Designing a minibinder against a Spirochaetota zinc-ribbon protein

Our target is a zinc-ribbon domain-containing protein from a Spirochaetota bacterium.

Target sequence: MVYFCQNCFKEIPPDATLCPFCGADIKKYDLQTFEDKLIHALHHPLPDTVNIAITVLGNIQSRKAVKPLKELFNKTSDPYIQKEILDALFAIGTKESIRFVKTMLAHTNVIVRKEAEMLVKKL

Starting binder: QYLSKRLLRIASQILFAFLSREKVDRIFERAANEKGEISLKDLLEVLKEELKGSREQEAFADVIERFLTRSFRRELAESQ

Structure prediction before any mutation:
Amino acid sequence: MVYFCQNCFKEIPPDATLCPFCGADIKKYDLQTFEDKLIHALHHPLPDTVNIAITVLGNIQSRKAVKPLKELFNKTSDPYIQKEILDALFAIGTKESIRFVKTMLAHTNVIVRKEAEMLVKKL
Amino acid sequence: QYLSKRLLRIASQILFAFLSREKVDRIFERAANEKGEISLKDLLEVLKEELKGSREQEAFADVIERFLTRSFRRELAESQ
Repeated sequence: MVYFCQNCFKEIPPDATLCPFCGADIKKYDLQTFEDKLIHALHHPLPDTVNIAITVLGNIQSRKAVKPLKELFNKTSDPYIQKEILDALFAIGTKESIRFVKTMLAHTNVIVRKEAEMLVKKL
Repeated sequence: QYLSKRLLRIASQILFAFLSREKVDRIFERAANEKGEISLKDLLEVLKEELKGSREQEAFADVIERFLTRSFRRELAESQ
């Protein structure tokens, strides 16, 4: 079985106690809450893993994730990841997250704009 | 029927992003047959069982099920 660092996500030896790439203490990261692991996984190098994290954070309505999700939205150029973030922010449903969704009605990308339009209609 | 080496690596990489090392080890160990092969069905059954009892982890298990099922079907389609 292949083992991966929970901090930098690189492949590591099965018996590593410290990540040889980033120096992270492997046991220390096992102590994080599940919600915090989801938020950290927003930085995962694989788009599929990022999308899983976005979806779950929306499903559990993580208020803590609102700021990290907005940051990822502004950082990525992938409109399908941006679409998933809008869905998650809408599901979380704070005033801040809904306001962000509404600002995307003016977005230049059609995938993002149409998703924002669809979500705002549900309000 | 059985997950390819590629899909097993992807599943491992995803699970290590969210679950403890001990839990990931247990999931793969329990899902493997006598030959060390892992079917999608057995992996998902063990995953759901290991994550039962926590609302957040059950939500994750549902998302993983959809992802791995879609990925498996896509790989089969591409081989045709």

Nothing here is measured in a lab: every structure and every outcome is a computed prediction.

1. F18Y/S20N/F60M, compared with the starting binder, our first template, is predicted to reduce affinity sharply. Binder F18 sits among the target's L38, A41, T49, I52 and A53. Tyrosine adds a hydrogen bond to the T49 backbone but loses A53. In helix 4, M60 gives up target I52, while the loop residue N20 settles against target D30. A hydroxyl may sit poorly in that largely nonpolar pocket, but we cannot separate the three mutations.

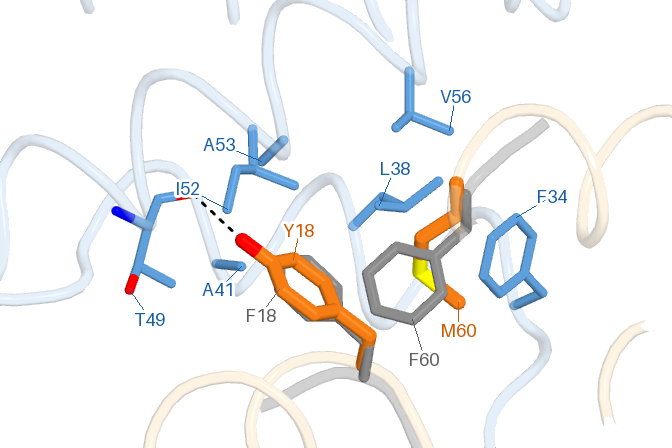
F18Y and F60M near target F34, L38, T49 and I52, with old side chains in gray, new ones in orange and target residues in blue. These views use one predicted model apiece and draw its polar contacts as dashes; the text counts only contacts that most of the models share.

2. S12Q/Q13E/S20P favors binding in the prediction. In helix 1, Q12 keeps serine's hydrogen bond to the backbone of target V2 and also reaches M1. E13 lies against target F4, H44 and L46, as glutamine does, and P20 rests on target D30, which serine only grazes. The longer reach of Q12 or a stiffer loop could be responsible. This mutant becomes the template.

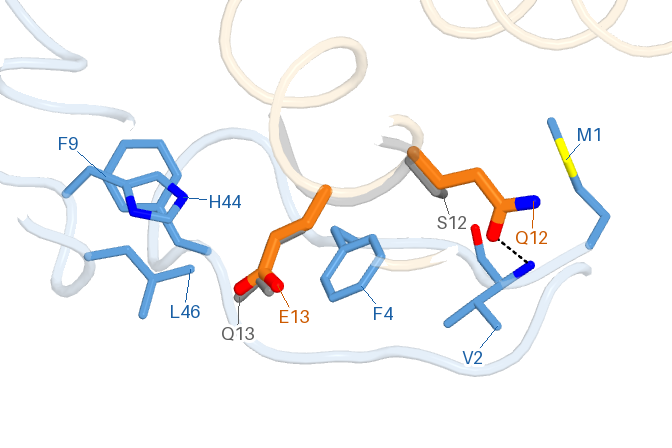
Q13E and S12Q beside target M1, V2, F4, H44 and L46.

3. For Q57L/A59I, the computed verdict is beneficial. Both positions are in helix 4. L57 takes over glutamine's contact with target F34, and I59 leans on target N59 and I60, which alanine hardly reaches. Extra nonpolar surface plausibly suits this patch, even though binder P20 lets go of target D30 and binder F60 of target I52. We carry both mutations into the template.

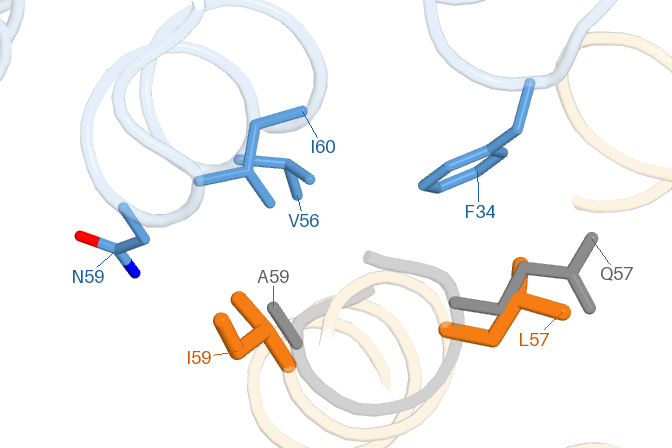
A59I and Q57L with target F34, V56, N59 and I60.

4. I10Y/F67Q seems binding-neutral as modelled. Binder I10 has no stable partner, whereas Y10 touches target D48 and hydrogen-bonds to it. In helix 4, Q67 keeps phenylalanine's contact with target I52 but loses D48. The gain and loss may cancel, or neither may matter much. The template stays.

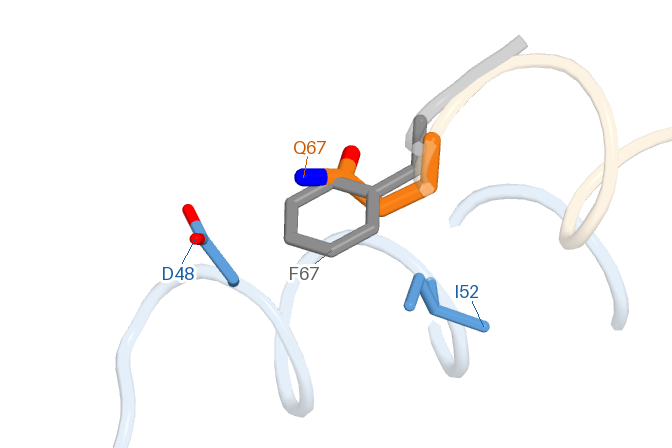
F67Q next to target D48 and I52.

5. F16I/F18L/F67I is expected to be a poorer binder than the template. I16 and I67 keep the target partners of the phenylalanines they replace. L18, however, holds only target L38, losing A41, T49, I52 and A53. An underfilled pocket is the natural suspect, though the other two lost rings may also count. We drop this mutant.

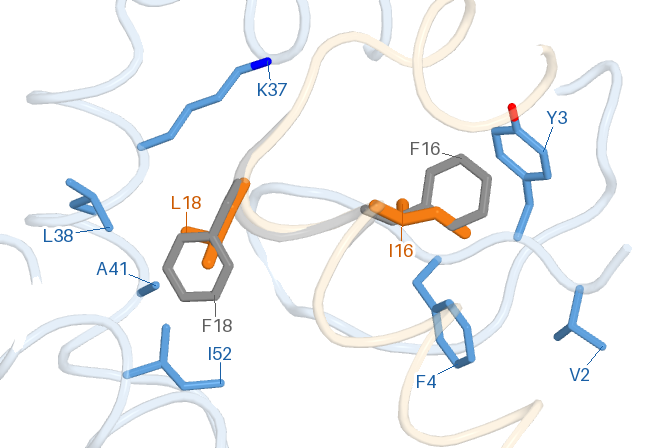
F18L and F16I among target Y3, F4, L38, A41 and I52.

6. The L3M/L76V change leaves predicted affinity essentially unaltered. Binder position 3 is in a loop and position 76 is in helix 4. Neither makes a lasting contact with the target before or after, which presumably explains why these conservative swaps go unnoticed. We keep neither.

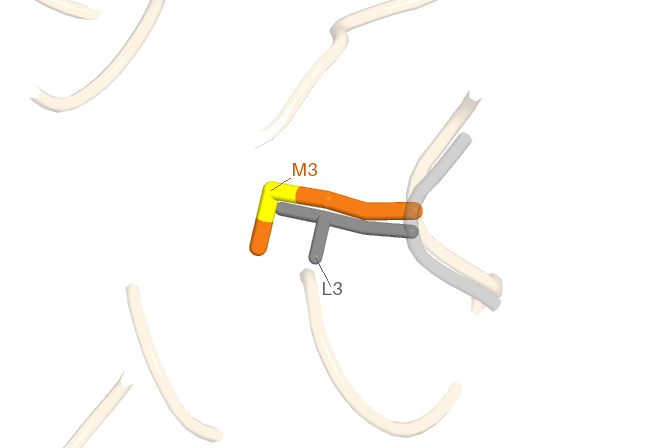
L3M, with no target residue near enough to draw.

7. I10Y/I64A is predicted to preserve the template's affinity. Y10 again hydrogen-bonds to target D48 and now touches L46 too. Shrinking binder I64 nearly removes its contact with target I52, but binder F60 picks that residue up. Elsewhere, binder A17 loses target F9. Position 64 seems able to do without its bulk, at least in this pairing. The template is unchanged.

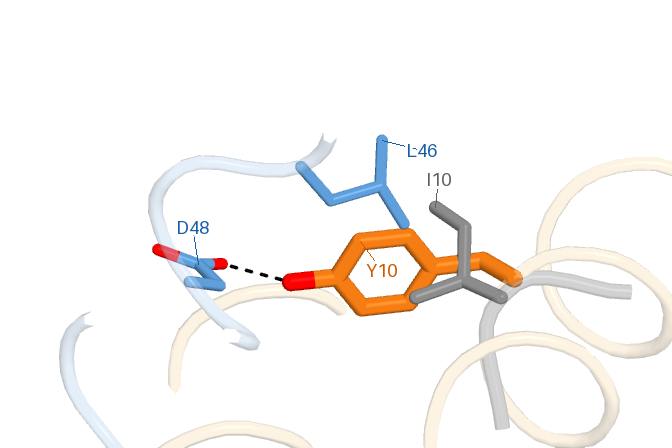
I10Y beside target L46 and D48.

8. L8I/R21Q/V46A has a neutral influence on modelled binding. Only position 21, in helix 2, meets the target. Arginine lies along target Y3 and P14 and hydrogen-bonds to the P14 backbone. Glutamine gives all that up and rests on target D30, keeping the hydrogen bond from its own backbone to that residue. The arginine's contacts therefore look dispensable, but we adopt nothing here.

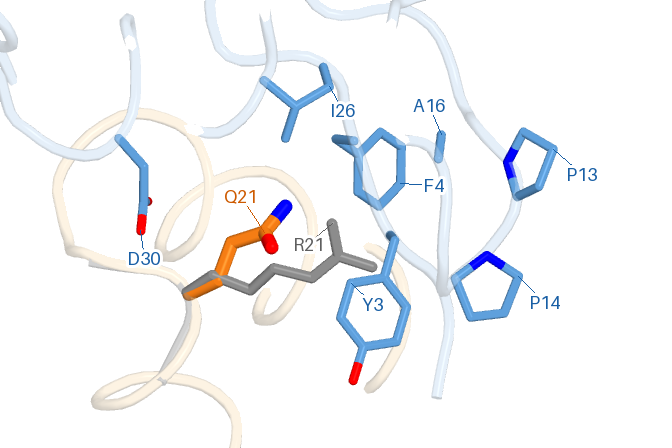
R21Q near target Y3, P14 and D30.

9. For E13I/R21I, the predicted effect is inconsequential. I13 stays on target F4 and trades H44 for L46. I21 loses target P14 but keeps Y3 and the backbone hydrogen bond to D30. Binder Q12 also comes away from target M1 and V2. Neither charge appears essential, and we stay with the template.

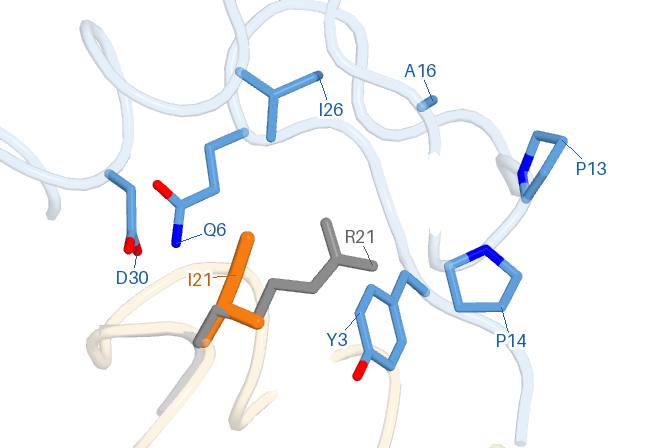
R21I with target Y3, Q6, P14 and D30.

10. F18M/R21K looks neutral for binding in the prediction. M18 touches the same target residues as phenylalanine: L38, A41, T49, I52 and A53. K21 keeps target Y3 and D30 but loses P14, and binder L19 gains contacts with target F34 and K37. Unbranched, flexible methionine can probably reach across the pocket where leucine falls short, so a ring may not be required. The template stands.

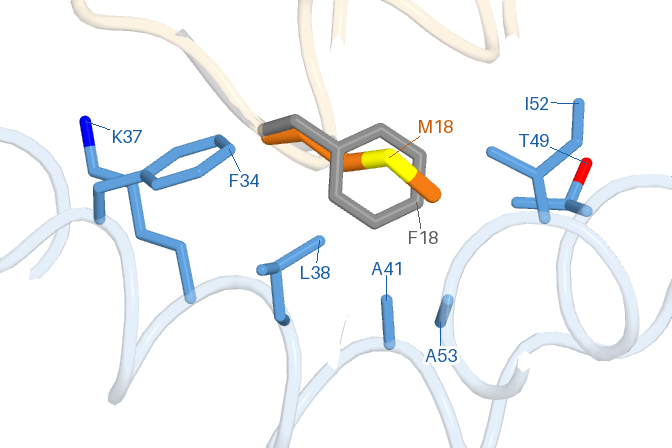
F18M among target L38, A41, T49, I52 and A53.

11. V24Y/D25L is expected to bind on par with the template. In helix 2, valine only brushes target M1, while Y24 lies against it and hydrogen-bonds to the V2 backbone. L25 loses aspartate's hydrogen bond to target Y3 but touches both Y3 and M1. Meanwhile binder Q12 loses M1 and its own bond to V2, so contacts seem largely to pass from one binder residue to another. Neither mutation is retained.

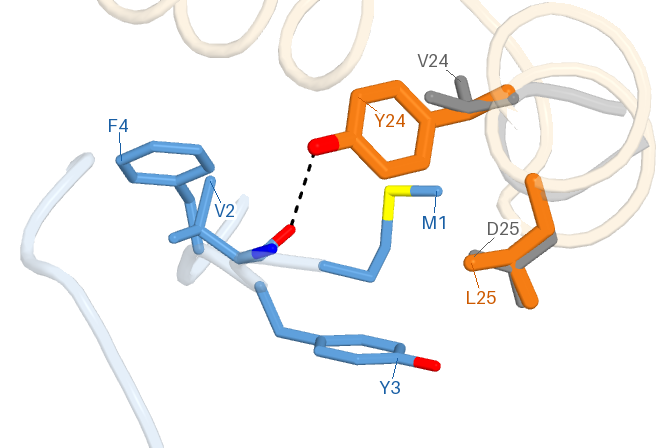
D25L and V24Y beside target M1, V2, Y3 and F4.

12. The F16H/F60M/I64R change decreases predicted affinity. H16 keeps target Y3 and F4, loses M1 and adds a hydrogen bond to the V2 backbone. Helix 4 gives up more: M60 leaves target F34 and V56, and R64 leaves I52. Losing that nonpolar packing is a plausible cause, although the more polar ring at 16 may contribute. We return to the template.

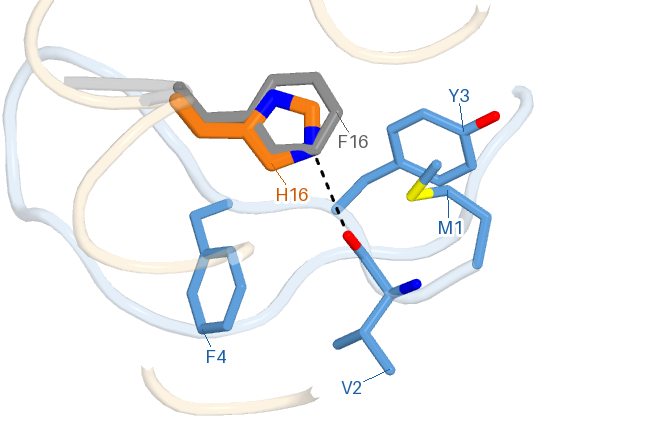
F16H against target M1, V2, Y3 and F4.

13. R21Y/F67Y, set against the template, is predicted to maintain affinity. Y21 leaves target P14, spreads across Y3, Q6, I26 and D30, and hydrogen-bonds to the F4 backbone. Y67 keeps phenylalanine's packing and adds a hydrogen bond to target D48, while binder Q12 loses its bond to target V2. The new polar contacts may merely replace bonds to water. We take neither forward.

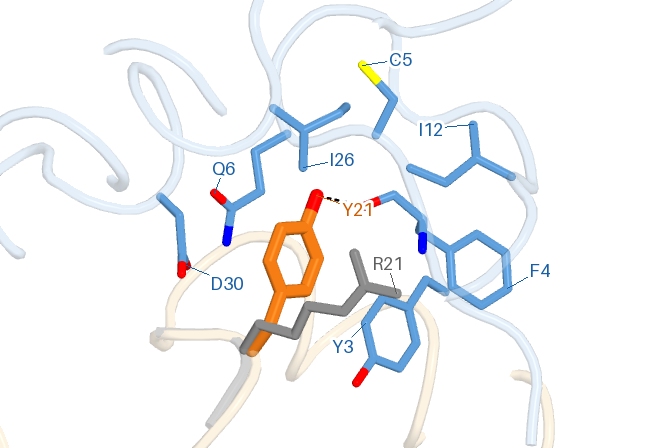
R21Y with target Y3, F4, Q6, I26 and D30.

14. E13Y/F18E disfavors binding as modelled. Y13 keeps target F4 and H44, adding L46 and a hydrogen bond to the F9 backbone. E18 abandons target A41, T49, I52 and A53, lying instead against F34 and L38 and bonding to the L38 backbone. A carboxylate is costly to bury, so the vacated pocket is the likelier culprit, though this pair does not isolate it. The mutant is set aside.

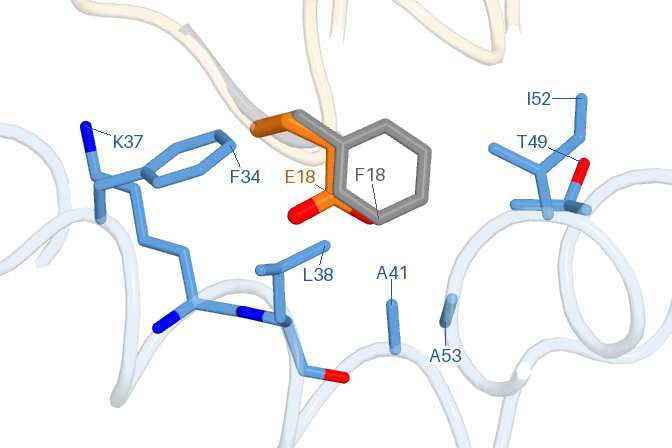
F18E near target F34, L38, A41, T49 and I52.

15. For R21E/E56D/F72Y, the computed verdict is little change. E21 loses target P14 but, despite the reversed charge, keeps Y3 and its backbone hydrogen bond to D30. D56 touches target F34 and I60 just as glutamate does, and binder position 72 stays off the interface. Position 21 may be so forgiving because the D30 bond uses the binder's main chain. The template remains.

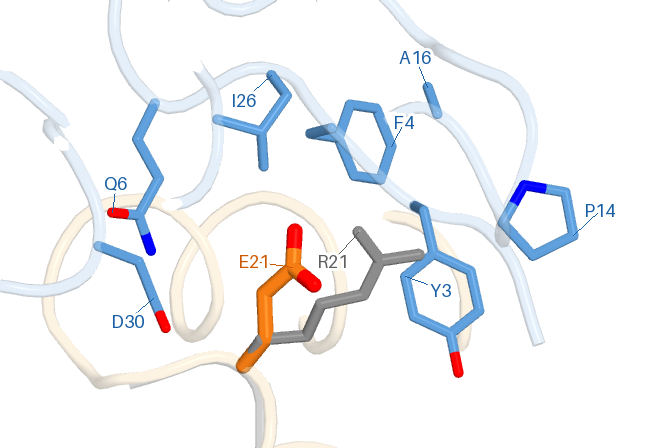
R21E beside target Y3, P14 and D30.

16. Q12Y/F18M/L57G seems to make little difference to predicted binding. Y12 keeps the hydrogen bond to the backbone of target V2 and covers M1, V2 and F4. M18 again spans most of the pocket, missing only target A41. G57 loses target F34, which binder L19 now touches. Either leucine at 57 contributes little or the other changes compensate. None of these joins the template.

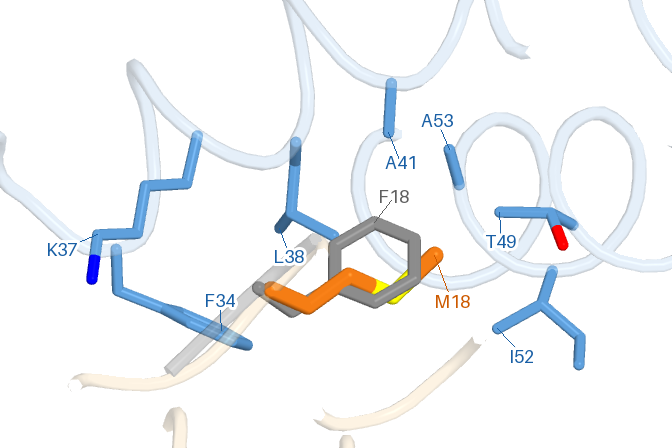
F18M with target F34, L38, T49, I52 and A53.

17. F16R/D25E/F60N is expected to be a far poorer binder than the template. R16 leaves target M1, Y3 and F4 for a salt bridge with D30. N60 keeps target V56 and hydrogen-bonds to N59 but loses F34. E25 preserves aspartate's bond to target Y3, while binder I14 and A17 lose target I52 and F9, respectively. The new polar links apparently cannot replace the packing of two aromatic rings, and we discard the mutant.

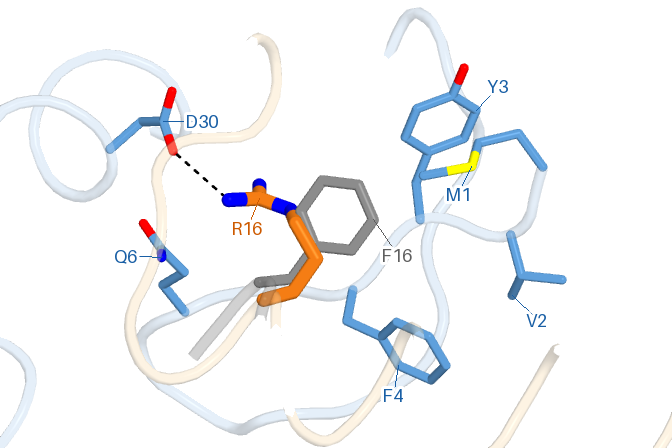
F16R among target M1, Y3, F4, Q6 and D30.

18. The E13Q/I14F/F60Y change lowers predicted affinity. Q13 loses target H44, and binder A17 loses target F9, but both losses also occur in neutral mutants. F14 adds target D48 and T49 to isoleucine's contact with I52, and Y60 keeps target F34 and V56 while gaining I52. The contacts do not explain this result, and crowding by the larger side chains is only a guess. We keep the template.

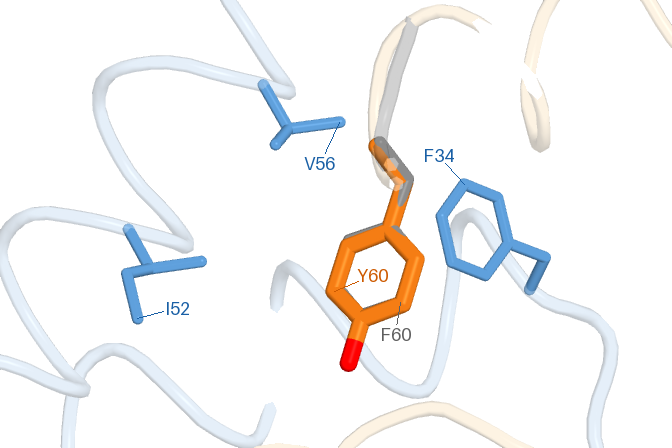
F60Y against target F34, I52 and V56.

Our best design overall is mutant 3, which carries S12Q/Q13E/S20P/Q57L/A59I. It is predicted to bind better than the starting binder, and its interface is modelled with confidence.

Final binder: QYLSKRLLRIAQEILFAFLPREKVDRIFERAANEKGEISLKDLLEVLKEELKGSRELEIFADVIERFLTRSFRRELAESQ

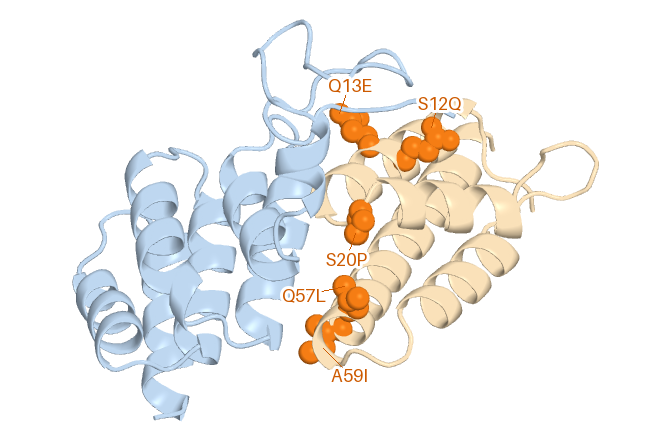
The whole final complex, with the target in pale blue, the binder in pale orange and side chains that differ from the start as orange spheres.

So what does this target want? The predictions favor a nonpolar core built on binder positions 16, 18 and 60, bearing in mind that none is ever mutated alone. At 18, they favor a side chain that spans the pocket from target L38 to I52 and A53: phenylalanine or methionine serves, whereas leucine, tyrosine and glutamate appear only in poorer mutants. They favor phenylalanine at 16, against target M1, Y3 and F4, and at 60, against target F34 and V56. Every mutant that replaces either one fares worse.

Around that core, the predictions favor binder Q12, E13 and P20 as a group, and the aliphatic pair L57 and I59 against target F34, N59 and I60. Binder position 21 accepts charged, polar and nonpolar side chains, all of which keep its backbone hydrogen bond to target D30. Extra hydrogen bonds to target D48 come with no computed gain. What the predictions warn against is putting charge or polarity into the three core positions, or leaving the pocket around position 18 partly empty, even when a new hydrogen bond or salt bridge comes in exchange.